# Reshaping a nanobody against Fas apoptotic inhibitory molecule 1

A phenylalanine on a β-strand is the most distinctive residue at this site on vertebrate Fas apoptotic inhibitory molecule 1, where it sits among acidic and small side chains. Our binder is a nanobody, numbered sequentially along its chain, as is the target. Every structure and binding outcome here is computed rather than measured.

Target: MTDLVAVWDVALSDGVHKIEFEHGTTSGKRVVYVDGKEEIRKEWMFKLVGKETFYVGAAKTKATINIDAISGFAYEYTLEINGKSLKKYMEDRSKTTNTWVLHMDGENFRIVLEKDAMDVWCNGKKLETAGEFVDDGTETHFSIGNHDCYIKAVSSGKRKEGIIHTLIVDNREIPEIAS

Starting nanobody: QVQLVESGGGLVQAGDSLRLSCAASGRTDSINAMAWFRQAPGKEREFVAAIIWSGSTTYYADSVRGRFTISKDNAKNTVNLRMNSLKSEDTAIYYCAAGTGFFSIEGPSPEYYDYWGQGTQVTVSS

In silico complex, binder last:
Amino acid sequence: MTDLVAVWDVALSDGVHKIEFEHGTTSGKRVVYVDGKEEIRKEWMFKLVGKETFYVGAAKTKATINIDAISGFAYEYTLEINGKSLKKYMEDRSKTTNTWVLHMDGENFRIVLEKDAMDVWCNGKKLETAGEFVDDGTETHFSIGNHDCYIKAVSSGKRKEGIIHTLIVDNREIPEIAS
Amino acid sequence: QVQLVESGGGLVQAGDSLRLSCAASGRTDSINAMAWFRQAPGKEREFVAAIIWSGSTTYYADSVRGRFTISKDNAKNTVNLRMNSLKSEDTAIYYCAAGTGFFSIEGPSPEYYDYWGQGTQVTVSS
Repeated sequence: MTDLVAVWDVALSDGVHKIEFEHGTTSGKRVVYVDGKEEIRKEWMFKLVGKETFYVGAAKTKATINIDAISGFAYEYTLEINGKSLKKYMEDRSKTTNTWVLHMDGENFRIVLEKDAMDVWCNGKKLETAGEFVDDGTETHFSIGNHDCYIKAVSSGKRKEGIIHTLIVDNREIPEIAS
Repeated sequence: QVQLVESGGGLVQAGDSLRLSCAASGRTDSINAMAWFRQAPGKEREFVAAIIWSGSTTYYADSVRGRFTISKDNAKNTVNLRMNSLKSEDTAIYYCAAGTGFFSIEGPSPEYYDYWGQGTQVTVSS
């Protein structure tokens, strides 16, 4: 029987990572899995509350699980990424990345644009890209298998409103998902 | 402020290769993209190639696509232009440029670039 108390999904440029946390409320046992791989195991802890810090993904993003007591014998488990709550981290990330998900060739593809670098990731791998100037902006071209893809960047007309990025795959616009 | 210094220019024969380098110094943390422009006698300064500083995406003028390769070394704050299969039409002063704004919209325009080098002469004899 598992002491599984929390599961989080963390979206990074190299993929969505699953974090699983086990906590023994009698023994103080703490176990952290990242993508099914055990990262932390402590079979017994004198303190039943505290923090566990570990790293996630190719960029070794810092993650911290907080264990806090609520009234009575209940516990609250929260996740921080780079010192921010998961919610705040994901909000900030949505300002610097765009994410698309599509199904083609019998397979799911997760495509991530890192806006500052104009780097494009597909299913955990950074793609080779080529830039092209067009009348109203730029296009960043890449291939997924035999599919011709590009991300079109167009000014919104205001500097702080930023640049609008649209993914085109085989001449079809792909709607962005919430990151 | 940012200072840019080009090197590697010279006299070569048509068909030869040449490698230009540009070293950036000063407050380089604000650079978003670096580019090469060129100006032949009696002509307007024209875009040659650009690279986004924090990424790997490159841009080329049609006249050099397939012959020129832009690359960078972020650790040394340098950008390079490898020029293959040189033609007499490539004779020009080559300028390194650095810009700090949104590249994906204004990148080919000289007005985007806030900082410019002194230029290095490339002469291709037939």

That phenylalanine is the target's Phe133. At the start, the binder's framework Phe47, CDR2 Tyr59, and CDR3 Phe103 and Pro108 all lie against it. This design is the first running best.

1. Gly55Ala/Thr58Tyr alters CDR2, where Gly55 grazes the target's Ala117 and Asp119, and Thr58 hydrogen-bonds backbone to backbone with the target's Gly131. Incorporating the pair is predicted to reduce affinity. No reliable pose emerges. The loop may need glycine's flexibility or threonine's taste for extended backbones, but the two effects cannot be separated.

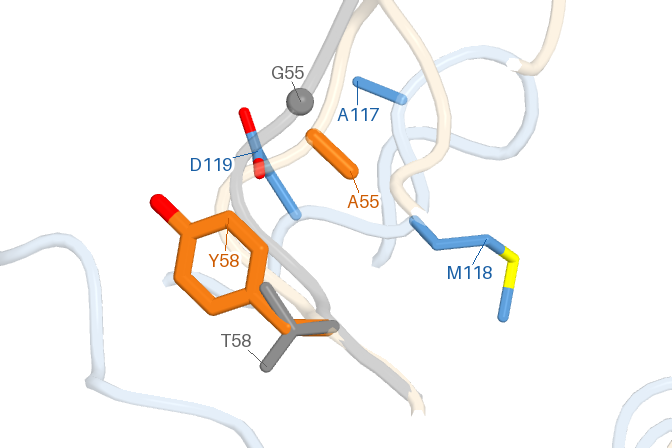
Gly55Ala/Thr58Tyr laid onto the earlier pose near target Ala117, Met118 and Asp119, with old side chains gray, new ones orange and target residues blue. These views use one predicted model apiece and draw its polar contacts as dashes; the text follows the consensus of the predictions, so the two can differ.

2. Gly107Arg replaces a CDR3 glycine that brushes the target's Phe133. The variant's predicted affinity sinks below the running best. It cannot be placed with confidence, perhaps because a long, charged side chain fits poorly beside the ring.

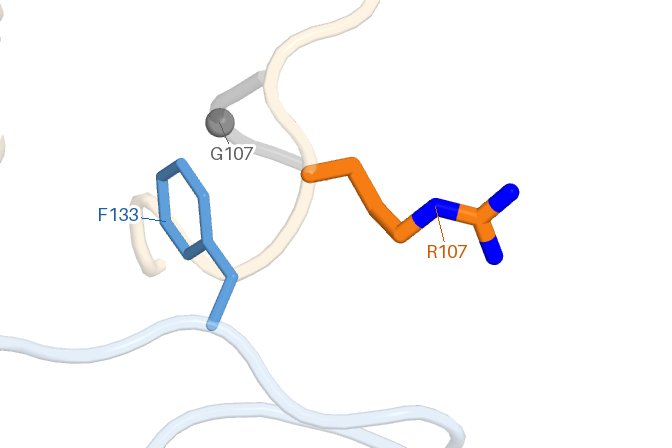
Gly107Arg laid onto the earlier pose beside target Phe133.

3. Gly55His/Thr58Arg returns to the CDR2 glycine near target Ala117 and Asp119 and the threonine paired with target Gly131. Computed for this candidate: weaker binding. Again the pose is uncertain, and either change could be disturbing the loop.

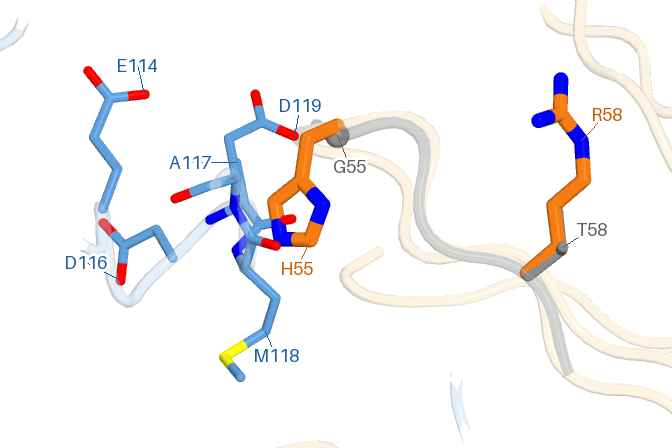
Gly55His/Thr58Arg laid onto the earlier pose near target Asp116, Ala117, Met118 and Asp119.

4. Ser54Lys lengthens a CDR2 residue that skims the target's Asp116, Ala117 and Asp119. Seemingly, its modelled affinity is about that of the running best. The lysine rests on Ala117 but makes no salt bridge with either aspartate, which may explain the lack of gain. Ser54 stays.

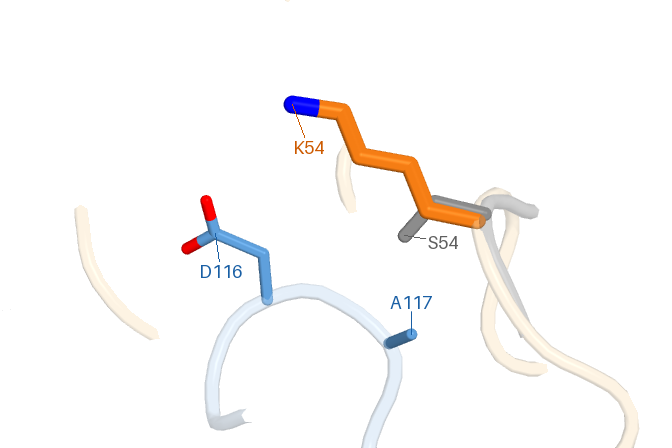
Ser54Lys beside target Asp116 and Ala117.

5. Pro108Leu swaps a CDR3 proline that sits against the target's Phe133. The change is expected to improve binding greatly, and it becomes the running best. Leucine keeps that contact while the pose shifts: binder Thr57 reaches target Ala130, binder Phe102 meets target Lys160, and framework Arg65 forms a salt bridge with target Glu132. A freer backbone and a longer hydrophobic side chain probably let the whole face settle better.

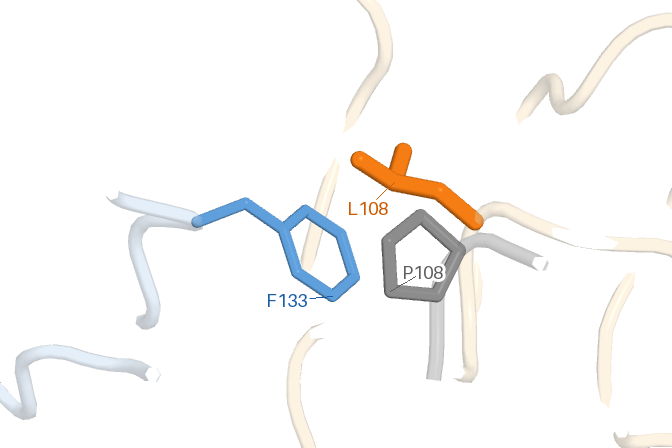
Pro108Leu against target Phe133.

6. Thr57Val/Phe103Pro touches two loops. In CDR2, Thr57 hydrogen-bonds to the target's Thr129 and Met118 backbone and leans on Ala130, while CDR3's Phe103 contacts target Phe133. In the prediction, this variant engages the target far less strongly than the running best. It has no dependable pose, plausibly because a hydroxyl and an aromatic ring are lost together.

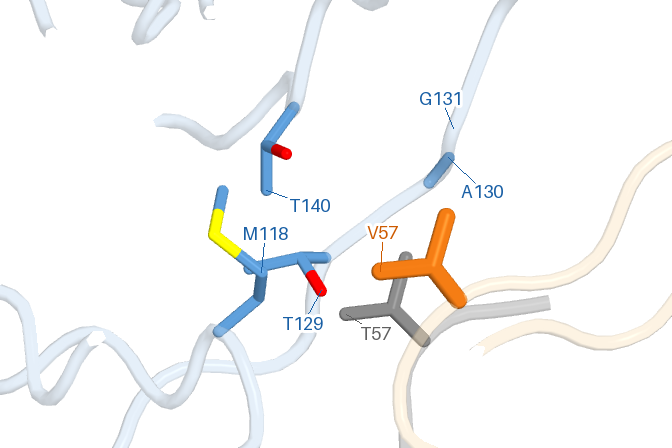
Thr57Val near target Met118, Thr129, Ala130 and Thr140.

7. Gly55Trp/Gly101Asn/Leu108Trp/Glu111Trp adds bulk to CDR2 and CDR3. Gly55 lies lightly against target Ala117 and Asp119, Leu108 covers target Phe133, and the other two make no lasting contact. Incorporating all four is predicted to leave affinity about level. The pose, however, is different. Trp55 lies across the target's Val101, Leu102, Asn108, Phe109 and Arg110, bonding to the Leu102 backbone, and Trp108 meets target Pro175. This says little about tryptophan at the original site, and none of the changes is kept.

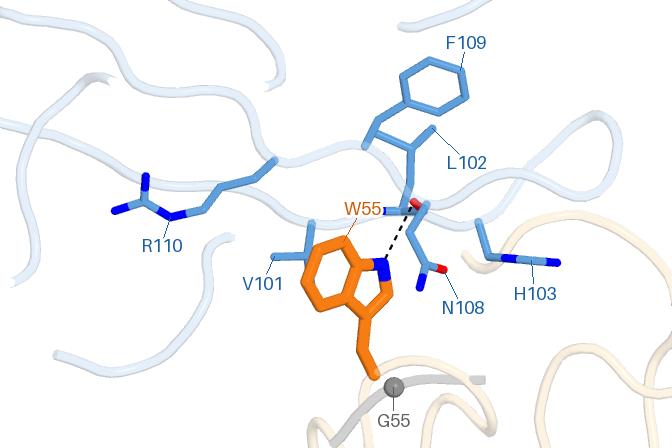
Gly55Trp among target Val101, Leu102, Phe109 and Arg110, with the old binder laid onto the new pose.

8. Phe103Pro alone removes the CDR3 ring that meets the target's Phe133. The variant's computed affinity falls below the running best. Proline finds no stable contact and the pose shifts, parting binder Thr57 from target Ala130 and binder Phe102 from target Lys160. In this background, the ring seems to help seat the nanobody.

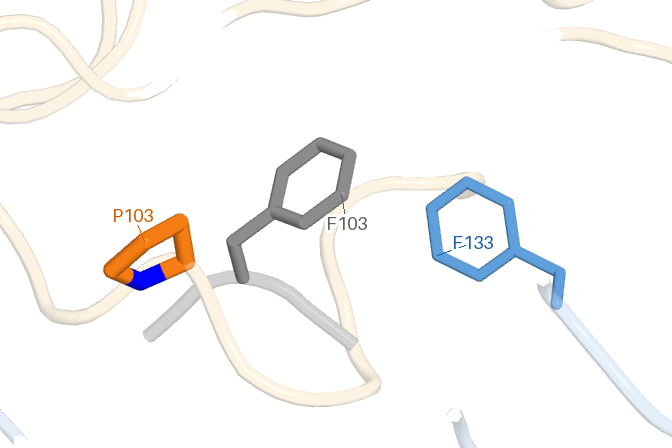
Phe103Pro near target Phe133.

9. Thr57Val alone trades a hydroxyl for a methyl where the binder bonds to the target's Met118 and Thr129 and touches Ala130. Computed for this change: much weaker binding. No trustworthy pose remains. Since the two side chains are similar in shape, this version of the interface probably relies on threonine's hydrogen bonds.

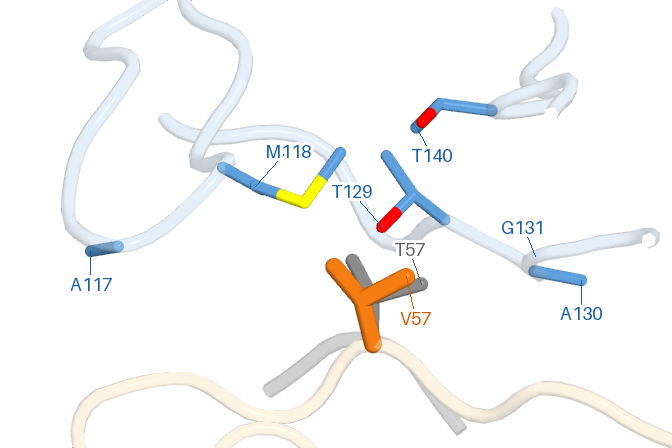
Thr57Val beside target Met118, Thr129 and Ala130.

10. Asn32Phe/Met34Val/Thr57Val/Phe103Pro changes two CDR1 residues that have no regular target contact, along with the threonine bonded to target Met118 and Thr129 and the ring on target Phe133. Seemingly, its predicted affinity is higher, and all four changes enter the running best. Phe32 and Val57 both contact Met118, Val57 also meets target Thr140, and Pro103 now reaches Phe133, while Val34 stays out of contact. Binder Ser56 hydrogen-bonds to target Asp119, and binder Phe102 leaves target Lys160 and gains Ala153. Only the CDR1 pair separates this candidate from the sixth, so that pair rescues the other changes, perhaps by favoring hydrophobic packing around Met118.

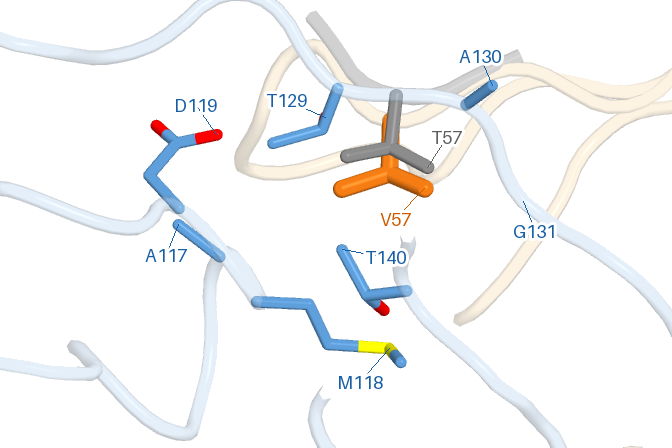
Thr57Val near target Met118, Asp119 and Thr140.

11. Gly55Met puts a long side chain on the CDR2 glycine that only just reaches target Ala117 and Asp119. It is expected to weaken binding sharply. The model finds no convincing pose. With every replacement here either unsettling or relocating the binder, this site likely needs glycine's small size or backbone freedom.

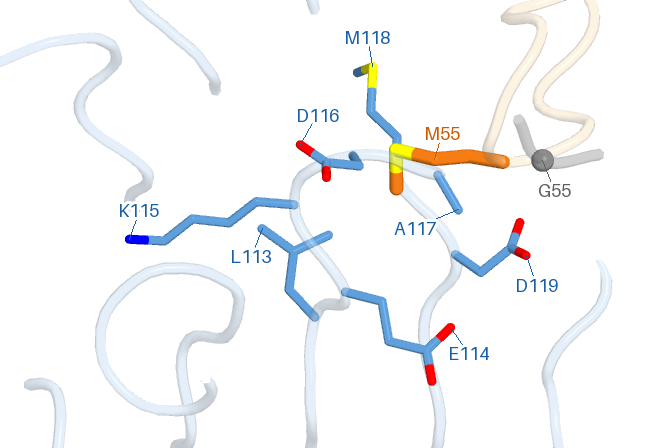
Gly55Met laid onto the earlier pose near target Asp116, Ala117 and Asp119.

12. Tyr59Thr shrinks the CDR2 residue that spans the target's Gly131, Glu132 and Phe133. As modelled, the variant holds the target far less strongly than the running best. Its placement is unclear, probably because threonine cannot cover the stretch of strand that a flat ring does.

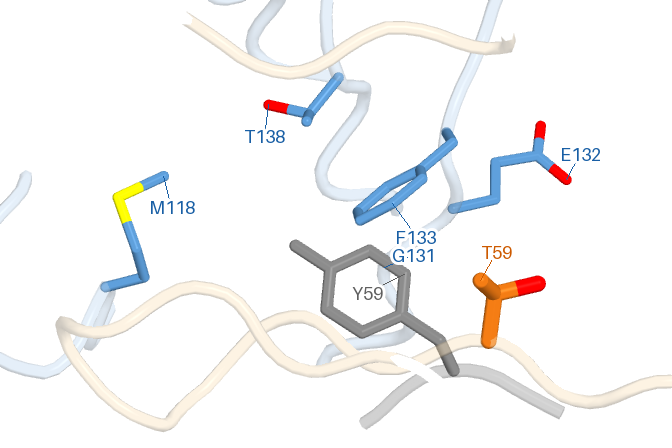
Tyr59Thr near target Gly131, Glu132 and Phe133.

13. Ala33Leu/Ile105Lys changes a CDR1 alanine with no settled contact and a CDR3 isoleucine that now lies along target Phe133, Val134 and Asp135, bonded backbone to backbone with Val134. Incorporating both is predicted to boost affinity, giving a new running best. Leu33 joins the cluster on Phe133. Lys105 leaves that ring but keeps the backbone bond and forms a salt bridge with Asp135. Both make chemical sense, and neither can take sole credit.

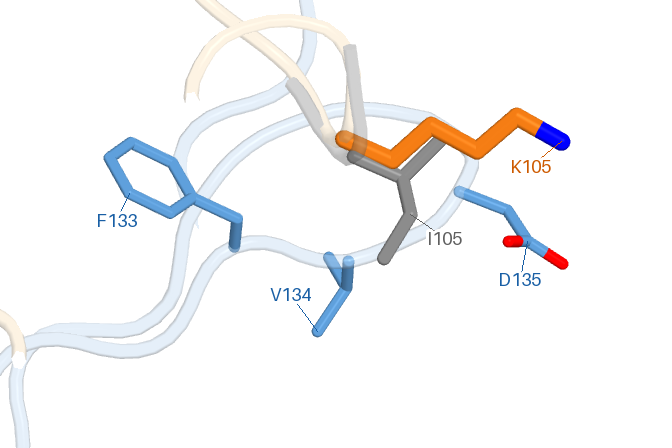
Ile105Lys alongside target Phe133, Val134 and Asp135.

14. Glu111Asp shortens a CDR3 side chain that has no consistent target contact. The variant's predicted affinity stays about level with the running best. Aspartate carries the same charge and also stays clear of the target, so little effect is unsurprising. Glu111 remains.

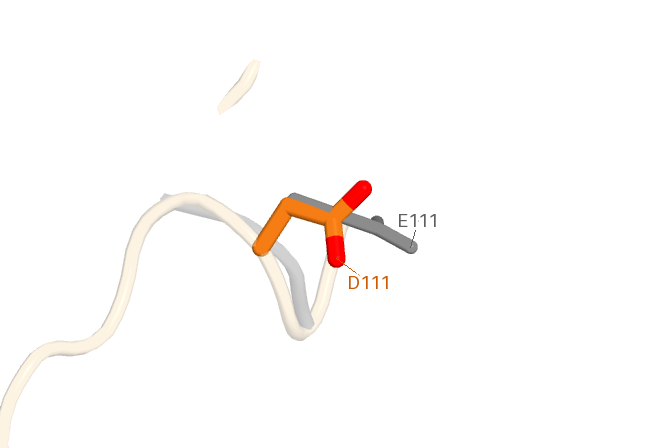
Glu111Asp, with no target residue close enough to draw.

15. Tyr59Val puts a small hydrophobic residue in place of the ring over target Gly131, Glu132 and Phe133. Computed for this candidate: far weaker binding. Valine still touches Gly131 and Phe133 but misses Glu132, and binder Val57 loses target Thr140. Taken with the threonine result, this suggests that the position needs tyrosine's breadth, or at least suits β-branched residues poorly.

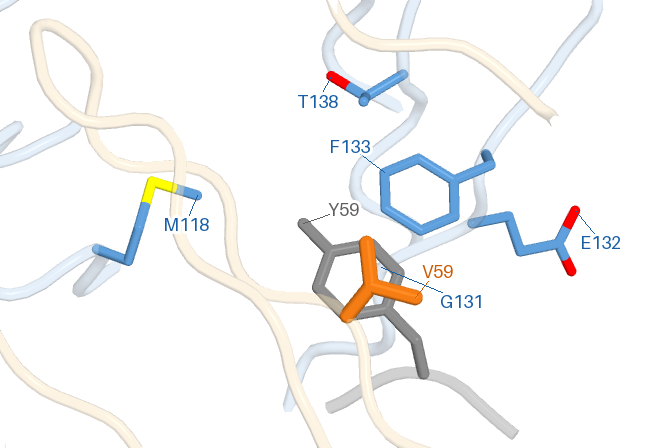
Tyr59Val near target Gly131, Glu132, Phe133 and Thr138.

16. Phe32Val removes the CDR1 ring resting on the target's Met118. Seemingly, computed affinity is about the same. Valine makes no persistent contact, so the ring looks dispensable by this stage, whatever it contributed earlier. The running best keeps Phe32.

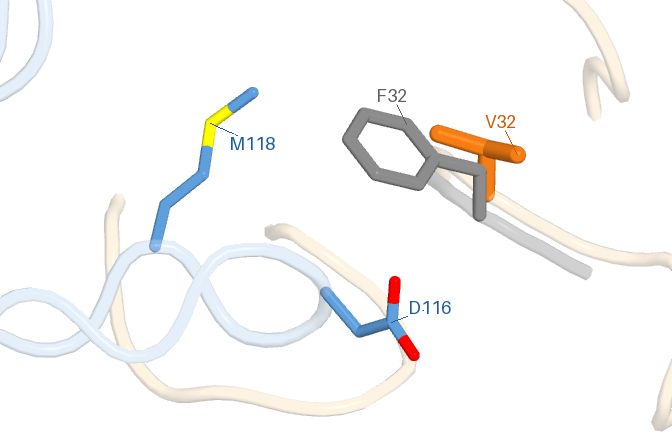
Phe32Val near target Asp116 and Met118.

17. Gly99Ser/Glu106Arg alters two CDR3 residues, neither in steady contact with the target. The pair is expected to leave binding much as it is, and is not carried forward. Neither new side chain engages the target. Binder Lys105 gains packing on target Val134 while binder Phe102 loses target Ser155, small adjustments that may cancel.

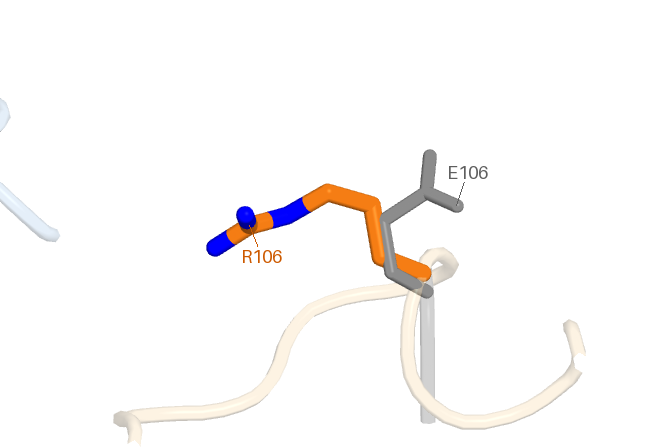
Glu106Arg, with no target residue near enough to show.

The overall best is candidate 13, which carries Asn32Phe/Ala33Leu/Met34Val/Thr57Val/Phe103Pro/Ile105Lys/Pro108Leu. It is predicted to bind far better than the start, although its modelled interface is only moderately confident.

Final nanobody: QVQLVESGGGLVQAGDSLRLSCAASGRTDSIFLVAWFRQAPGKEREFVAAIIWSGSVTYYADSVRGRFTISKDNAKNTVNLRMNSLKSEDTAIYYCAAGTGFPSKEGLSPEYYDYWGQGTQVTVSS

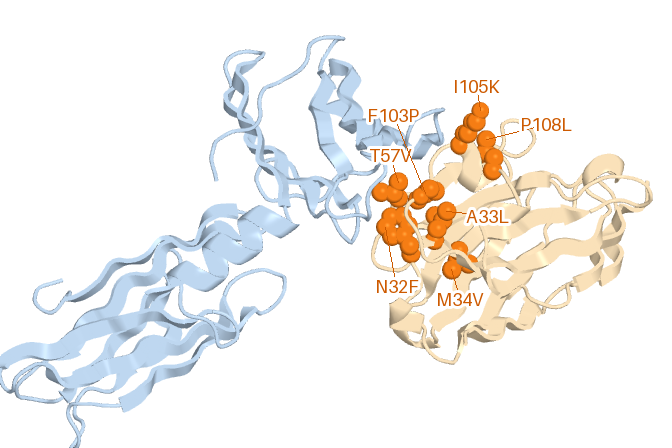
The whole final complex, with the target pale blue, the binder pale orange and side chains that differ from the start as orange spheres.

So what does this target want? The predictions favor a hydrophobic cradle for its Phe133, built from binder Leu33, Phe47, Tyr59, Pro103 and Leu108, with the clearest support for leucine at 108 and tyrosine at 59. Binder Phe102 covers a neighboring patch of target Thr138, Ala153, Ser155 and Ile163, while Phe32 and Val57 meet target Met118.

Around this core, the favored design supplies polar partners: binder Arg65 and Lys105 for target Glu132 and Asp135, and Ser54 and Ser56 for the Asp116 backbone and Asp119. Backbone bonds link binder positions 58 and 105 to target Gly131 and Val134.

The predictions argue against replacing the binder's Gly55, shrinking Tyr59 or putting arginine at 107. They favor Val57 and Pro103 only once CDR1 is changed as well, and show no gain from the charge changes tried at binder positions 54 and 106.